Student: What is the target?

Tutor: CO weal-nitrogenase from Vibrio, possibly one domain of it. The binder, a nanobody, faces a mostly helical site with an adjoining loop.

Student: The target's sequence is MGSVDYRTSSLFEKNEYQDRDKEQNEEMLDRIISHIDKGGANAFWEQFKQKAEQMRANQGHIPDAQYLLHSNVYYIRDFLEAHNDQQGLDLLDKLESDCF

The nanobody starts as DVQLVESGGGLVQPGGSLRLSCAASGDISNINFMGWYRQAPGKQRELVATIFNDGGTYYADSVKGRFTISRDNAKNTVYLQMNSLRPEDTAVYYCNANLFLDPGEQYDYWGQGTLVTVSS

How are changes judged?

Tutor: Each swap's effect is inferred from a predicted interface, so structures and outcomes alike are computed, not measured. Numbering runs sequentially along each chain, without an antibody scheme. Swapped residues are always the binder's, and the residues they touch are the target's. Each design is compared with the working design, the best so far, and only gains carry forward.

Student: What about tyrosine in place of Phe33, leucine in place of Phe52 and isoleucine in place of Gly104?

Tutor: Phe33 in CDR1 rests on Ser71, Phe52 in CDR2 on Tyr67, His70 and Ser71, and Gly104 in CDR3 grazes Phe44, Gln47 and Tyr75. Predicted affinity falls sharply, with no reliable pose. Leucine may cover that patch less well than a ring, though no swap is isolated.

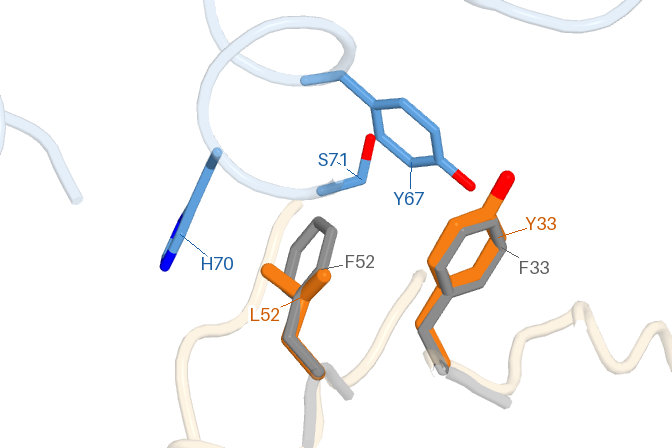
Leu52 and Tyr33 by target Tyr67, His70 and Ser71, with old side chains gray, new ones orange and target residues blue. Throughout, dashed lines are the polar contacts of just the one model drawn; the text counts only contacts that most of the models share.

Student: Histidine in place of Phe33, alone?

Tutor: That again replaces the ring on Ser71. It is a predicted gain and becomes the working design. His33 packs against Tyr67 and Ser71 and hydrogen-bonds to the serine, whose hydroxyl probably suits a polar ring.

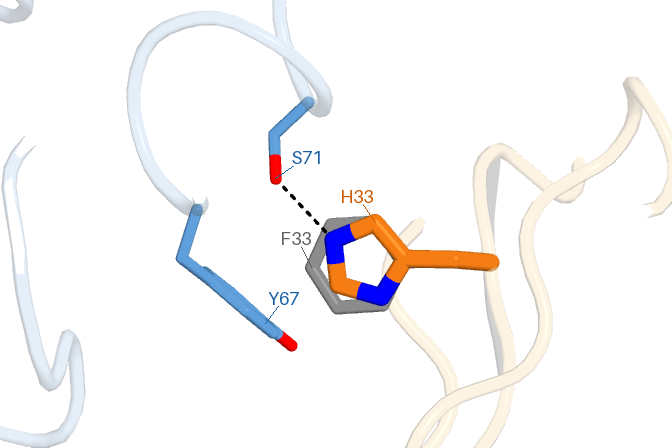
His33 with target Tyr67 and Ser71.

Student: Aspartate in place of Asn53?

Tutor: This CDR2 asparagine has no lasting contact. Predicted affinity is essentially unchanged, so Asn53 stays. Aspartate only brushes Tyr74, probably too peripheral to matter.

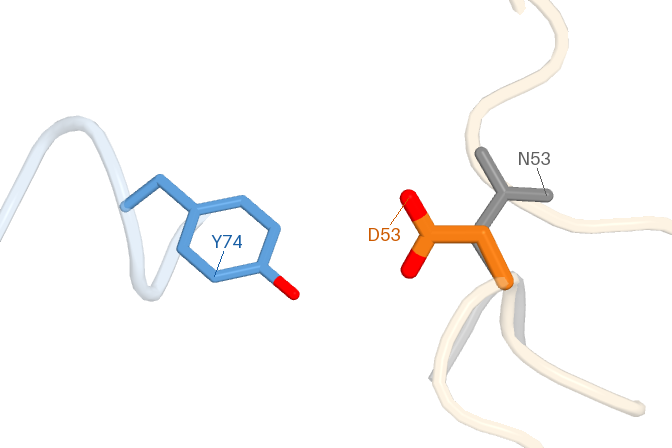
Asp53 near target Tyr74.

Student: Glutamate in place of Asp54, valine in place of Phe100 and asparagine in place of Gly104?

Tutor: Asp54 in CDR2 hydrogen-bonds to His70, Phe100 in CDR3 lies against Tyr75, and Gly104 now bonds backbone to backbone with Phe44. The modelled interaction gets much weaker, and no placement is convincing. Altered side-chain reach or lost glycine flexibility could be responsible.

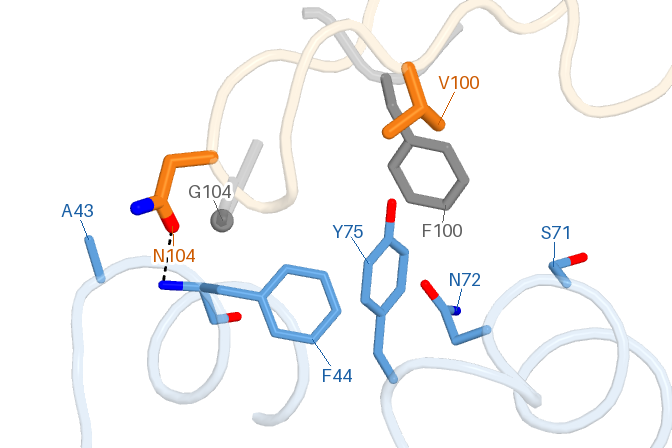
Asn104 and Val100 with target Phe44, Tyr75 and neighbors.

Student: Glycine in place of Tyr58, glutamine in place of Gly104 and tyrosine in place of Glu105?

Tutor: Tyr58 in CDR2 covers Pro63, Asp64 and Tyr67, hydrogen-bonding to Asp64. Gly104 has its backbone bond, while Glu105 skims Phe44 and Gln47. This underperforms in silico. Gln104 meets Asn42 and Tyr105 meets Ala43, but Gly58 loses contact. The target's Tyr67 also loses Phe52's packing and trades its bond with the binder's Thr50 for one with framework Tyr37, suggesting a shifted fit.

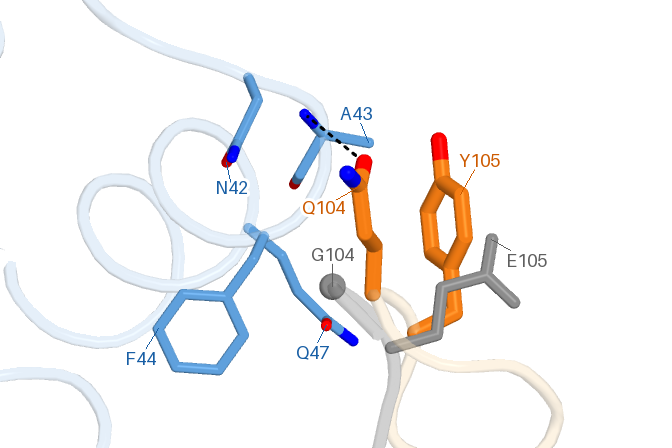
Gln104 and Tyr105 with target Asn42, Ala43, Phe44 and Gln47.

Student: Leucine in place of Phe52, phenylalanine in place of Tyr58 and isoleucine in place of Pro103?

Tutor: Both aromatics press on Tyr67, and Pro103 in CDR3 grazes Tyr75. The predicted loss is large, leaving no dependable pose. Removing one ring and the hydroxyl that bonds Asp64 plausibly undermines CDR2's hold.

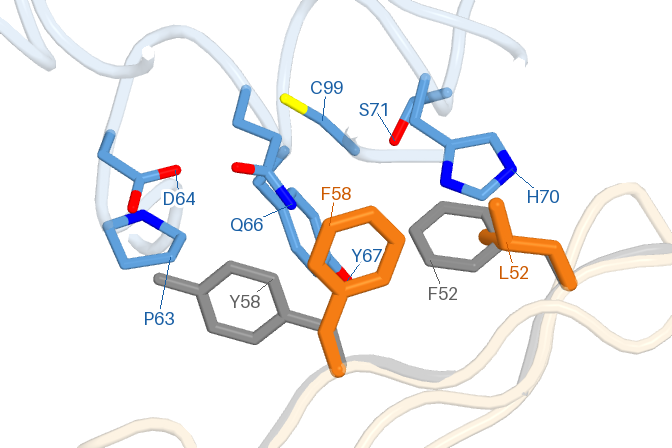
Phe58 and Leu52, overlaid on the earlier pose, around target Asp64, Tyr67 and His70.

Student: Glutamine in place of Asp54, methionine in place of Tyr58 and valine in place of Phe100?

Tutor: The originals engage His70, the Pro63–Asp64 loop with Tyr67, and Tyr75, respectively. Predicted affinity drops steeply. Val100 still reaches Tyr75, but Gln54 moves to Tyr74 and Met58 keeps only Tyr67. The missing hydrogen bonds, including Thr50's to Tyr67, may explain it.

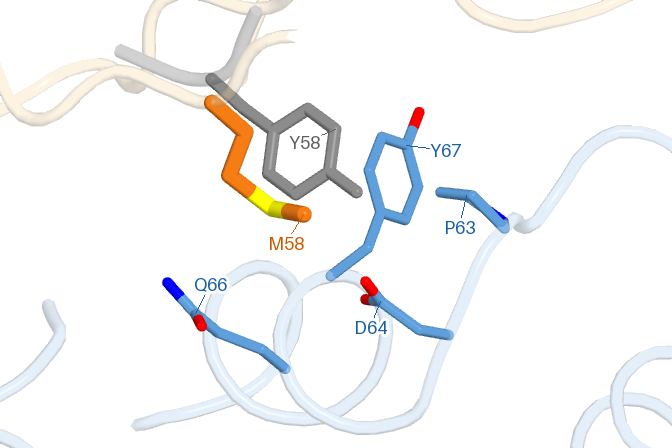
Met58 with target Pro63, Asp64, Gln66 and Tyr67.

Student: Asparagine in place of Phe52, phenylalanine in place of Tyr58 and leucine in place of Phe100?

Tutor: The first two rings rest on Tyr67, the third on Tyr75. This underperforms badly in silico and has no trustworthy pose. A small amide is probably a poor substitute for Phe52's broad face, though the other swaps may contribute.

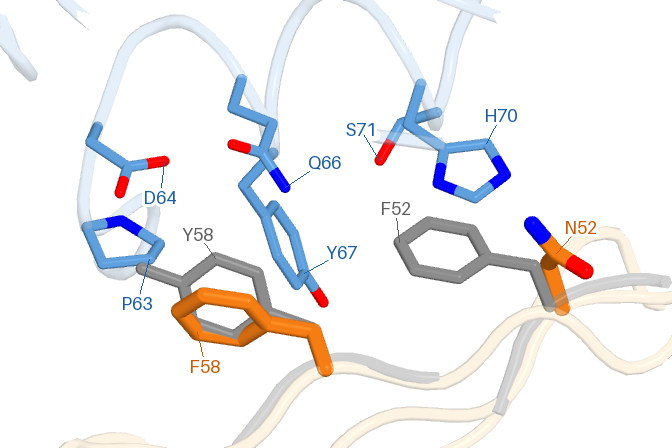
Phe58 and Asn52, overlaid on the earlier pose, around target Asp64, Tyr67 and Ser71.

Student: Serine in place of Asn32, leucine in place of Tyr58 and asparagine in place of Asp102?

Tutor: Asn32 in CDR1 bonds to Ser71's backbone, Tyr58 bonds to Asp64, and Asp102 in CDR3 has no stable partner. The modelled interaction weakens. Ser32 hardly reaches Ser71, Leu58 packs against Gln66 and Tyr67, and Asn102 stays free. His33 and Thr50 lose their hydrogen bonds too, so polar anchoring seems to suffer.

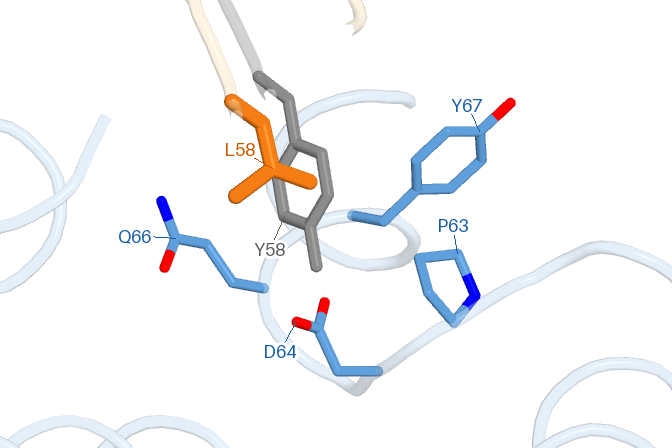
Leu58 with target Pro63, Asp64, Gln66 and Tyr67.

Student: Threonine in place of Ile28, aspartate in place of Asn53 and serine in place of Pro103?

Tutor: Ile28 in CDR1 and Asn53 lack steady contacts, and Pro103 skims Tyr75. Predicted affinity rises, and all three join the working design. Thr28 remains free, Asp53 brushes Tyr74 and Ser103 brushes Ala43. Although His33 loses its bond, Phe100 gains Phe44, and Glu105 settles against Ala43 and Gln47. Removing proline may let CDR3 relax, but that swap is never tested alone.

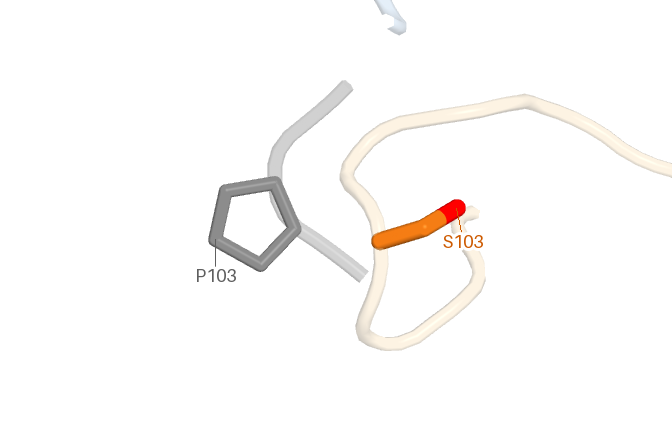
Ser103, with the old binder overlaid on the new pose and no target residue close enough to draw.

Student: Phenylalanine in place of Thr50, alanine in place of Asp54 and tryptophan in place of Asn98?

Tutor: Thr50 in CDR2 bonds to Tyr67, Asp54 to His70, and Asn98 in CDR3 grazes Lys51. The result is a large predicted loss. Phe50, Ala54 and Trp98 pack against Tyr67, Tyr74 and Lys51, respectively, but both original bonds vanish and Glu105 loses its packing. Nonpolar contact apparently cannot compensate.

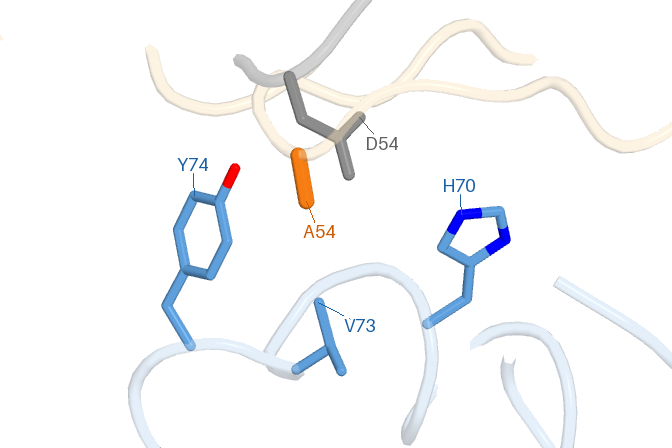
Ala54 with target His70, Val73 and Tyr74.

Student: Tryptophan in place of Thr50, valine in place of Phe52 and glutamine in place of Asp54?

Tutor: Together the originals hold Tyr67, His70 and Ser71. The modelled interaction is far weaker, with no credible pose. Tryptophan may crowd Tyr67 while valine leaves a gap beside it.

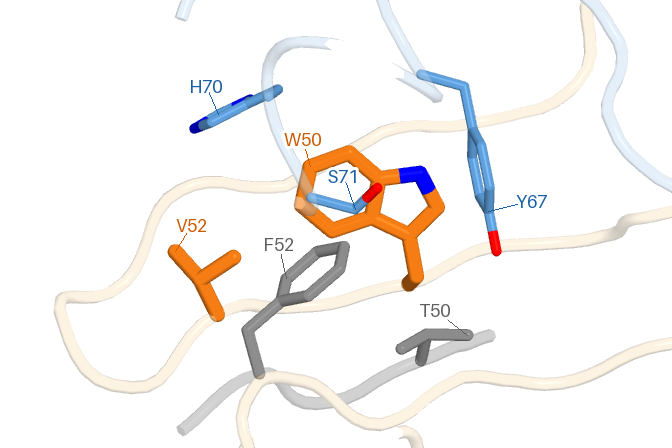
Trp50 and Val52 with target Tyr67, His70 and Ser71.

Student: Glutamine in place of Asn32, alone?

Tutor: Asn32 bonds to Ser71's backbone. Predicted affinity falls. Gln32 finds no steady partner, so here the extra methylene probably carries the amide out of position.

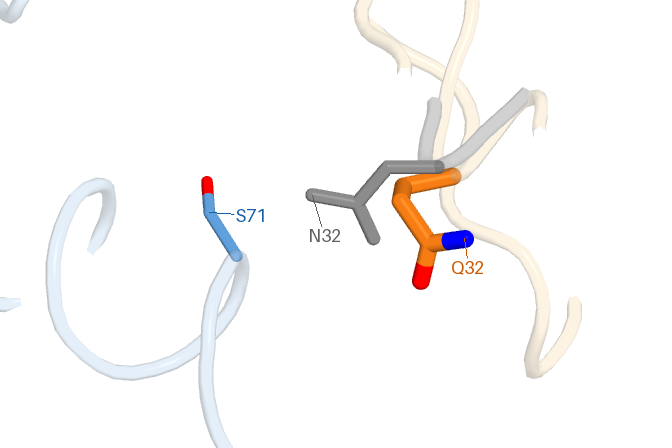
Gln32 near target Ser71.

Student: Valine in place of His33, methionine in place of Thr50 and lysine in place of Tyr58?

Tutor: All three originals touch Tyr67. A heavy predicted loss follows, and the pose becomes uncertain. Stripping two rings and a bonding hydroxyl from around that tyrosine is a plausible cause.

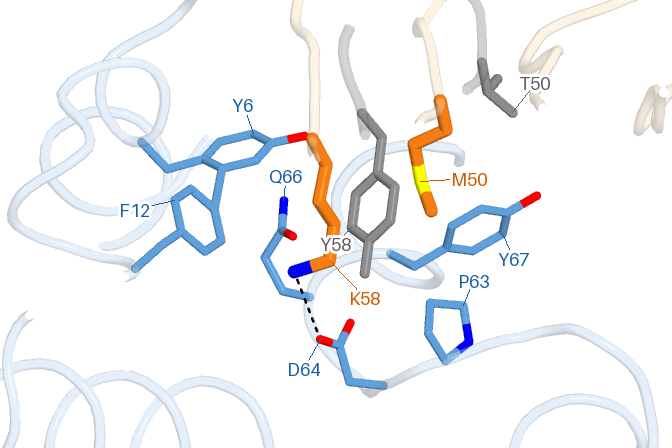
Lys58 and Met50 with target Asp64, Tyr67 and neighbors.

Student: Phenylalanine in place of His33, asparagine in place of Asp53 and proline in place of Ser103?

Tutor: His33 lies against Tyr67 and Ser71, Asp53 grazes Tyr74, and Ser103 grazes Ala43. Restoring these starting residues greatly weakens the modelled interaction. Phe33 keeps similar packing, but Asn53 and Pro103 lose touch, Phe100 leaves Phe44, and Glu105 leaves Gln47. That fits the idea that proline restricts CDR3, without proving it.

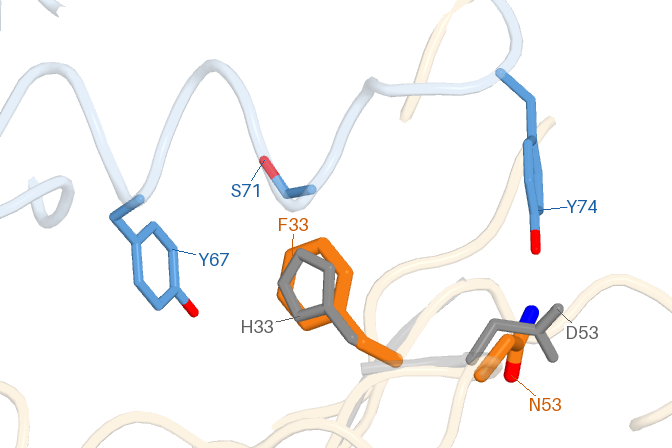
Phe33 and Asn53 with target Tyr67, Ser71 and Tyr74.

Student: Arginine in place of Thr50, phenylalanine in place of Gly104 and tryptophan in place of Glu105?

Tutor: Thr50 bonds to Tyr67, Gly104 skims Phe44, and Glu105 rests on Ala43 and Gln47. In silico, this underperforms severely and finds no reliable placement. Each replacement is bulkier, so crowding is plausible.

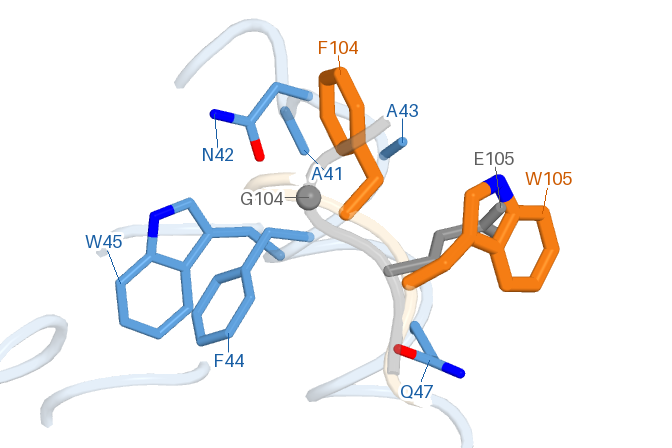
Trp105 and Phe104, overlaid on the earlier pose, by target Ala43, Phe44 and Gln47.

Student: Glutamine in place of Asn32, valine in place of Leu99 and methionine in place of Phe100?

Tutor: Asn32 bonds to Ser71's backbone, Leu99 in CDR3 has no lasting contact, and Phe100 packs against Phe44 and Tyr75. This outperforms in silico and becomes the working design. Val99 stays free, Met100 keeps both aromatic partners, and Gln32 bonds to Tyr75. Glutamine alone was a predicted loss, so context matters: flexible methionine perhaps gives it access to Tyr75.

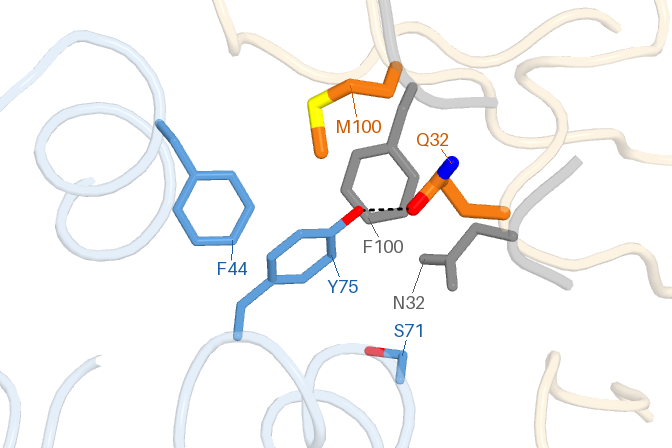
Met100 and Gln32 with target Phe44, Ser71 and Tyr75.

Student: Lysine in place of Tyr58, tyrosine in place of Met100 and leucine in place of Glu105?

Tutor: Tyr58 spans Pro63, Asp64 and Tyr67, Met100 meets Phe44 and Tyr75, and Glu105 meets Ala43 and Gln47. Predicted affinity falls a long way. Lys58 forms a salt bridge with Asp64, Tyr100 bonds to Asn72, and Leu105 adds Phe44. However, Tyr67 loses Thr50's bond and Phe52's packing, and Tyr75 loses Gln32's bond, which probably outweighs those additions.

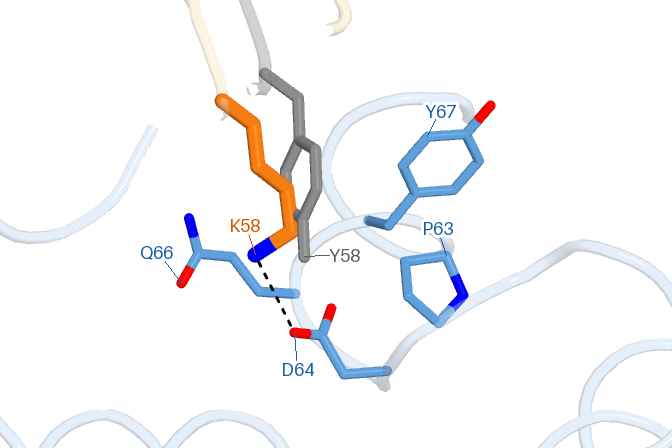
Lys58 with target Pro63, Asp64, Gln66 and Tyr67.

Student: Isoleucine in place of Gln32, phenylalanine in place of Tyr58 and tryptophan in place of Gln106?

Tutor: Gln32 bonds to Tyr75, Tyr58 to Asp64, and Gln106 in CDR3 to Lys51, Asn72 and, through backbone, Gln47. The predicted loss is large. Trp106 keeps the backbone bond and packs against Phe44, Gln47, Phe48 and Lys51, while Ile32 only grazes Ser71 and Tyr75, and Phe58 retains Pro63 and Tyr67. The added packing seemingly cannot repay the lost side-chain bonds.

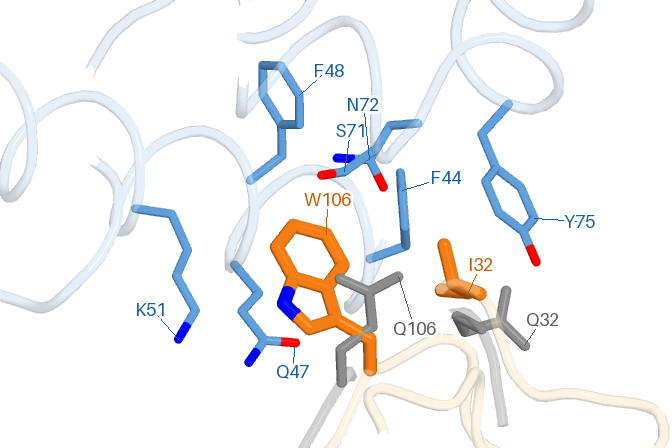
Trp106 and Ile32 with target Phe44, Lys51, Asn72, Tyr75 and neighbors.

Student: Which design is best overall?

Tutor: The one carrying Thr28, Gln32, His33, Asp53, Val99, Met100 and Ser103. It far outperforms the start in silico, with a confidently predicted interface. Its sequence is DVQLVESGGGLVQPGGSLRLSCAASGDTSNIQHMGWYRQAPGKQRELVATIFDDGGTYYADSVKGRFTISRDNAKNTVYLQMNSLRPEDTAVYYCNANVMLDSGEQYDYWGQGTLVTVSS

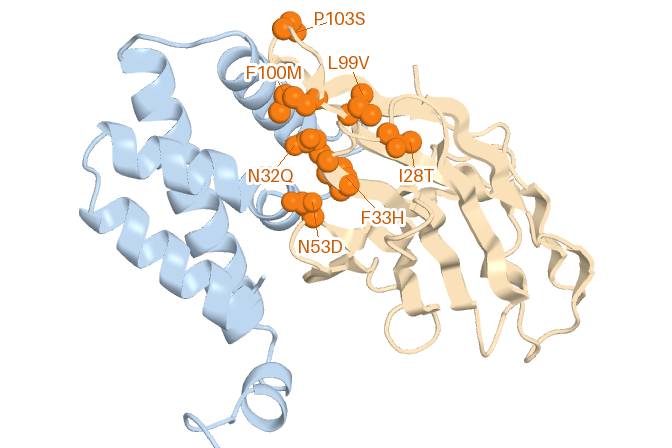
The final complex, target pale blue and binder pale orange, with changed side chains as orange spheres.

Student: So what does this target want?

Tutor: The predictions favor a small hydroxyl at binder position 50, phenylalanine at 52 and tyrosine at 58 around the target's Tyr67, with Tyr58 also bonding to Asp64 and Asp54 to His70. Every design changing these underperforms in silico, though always with several swaps at once. The unchanged framework adds Tyr37 and Trp110 against the target's His61, and Leu47 against Pro63 and Tyr67.

Elsewhere they favor histidine over phenylalanine at 33, and Met100 against the target's Phe44 and Tyr75, with Gln32 bonding to Tyr75 in that setting. In CDR3 they also lean toward serine at 103, glycine at 104, Glu105 against Ala43 and Gln47, and Gln106 bonding to Lys51 and Asn72. They argue against adding bulk at 50, 104 or 105, removing the rings at 52 or 58, and trading well-placed hydrogen bonds for nonpolar packing.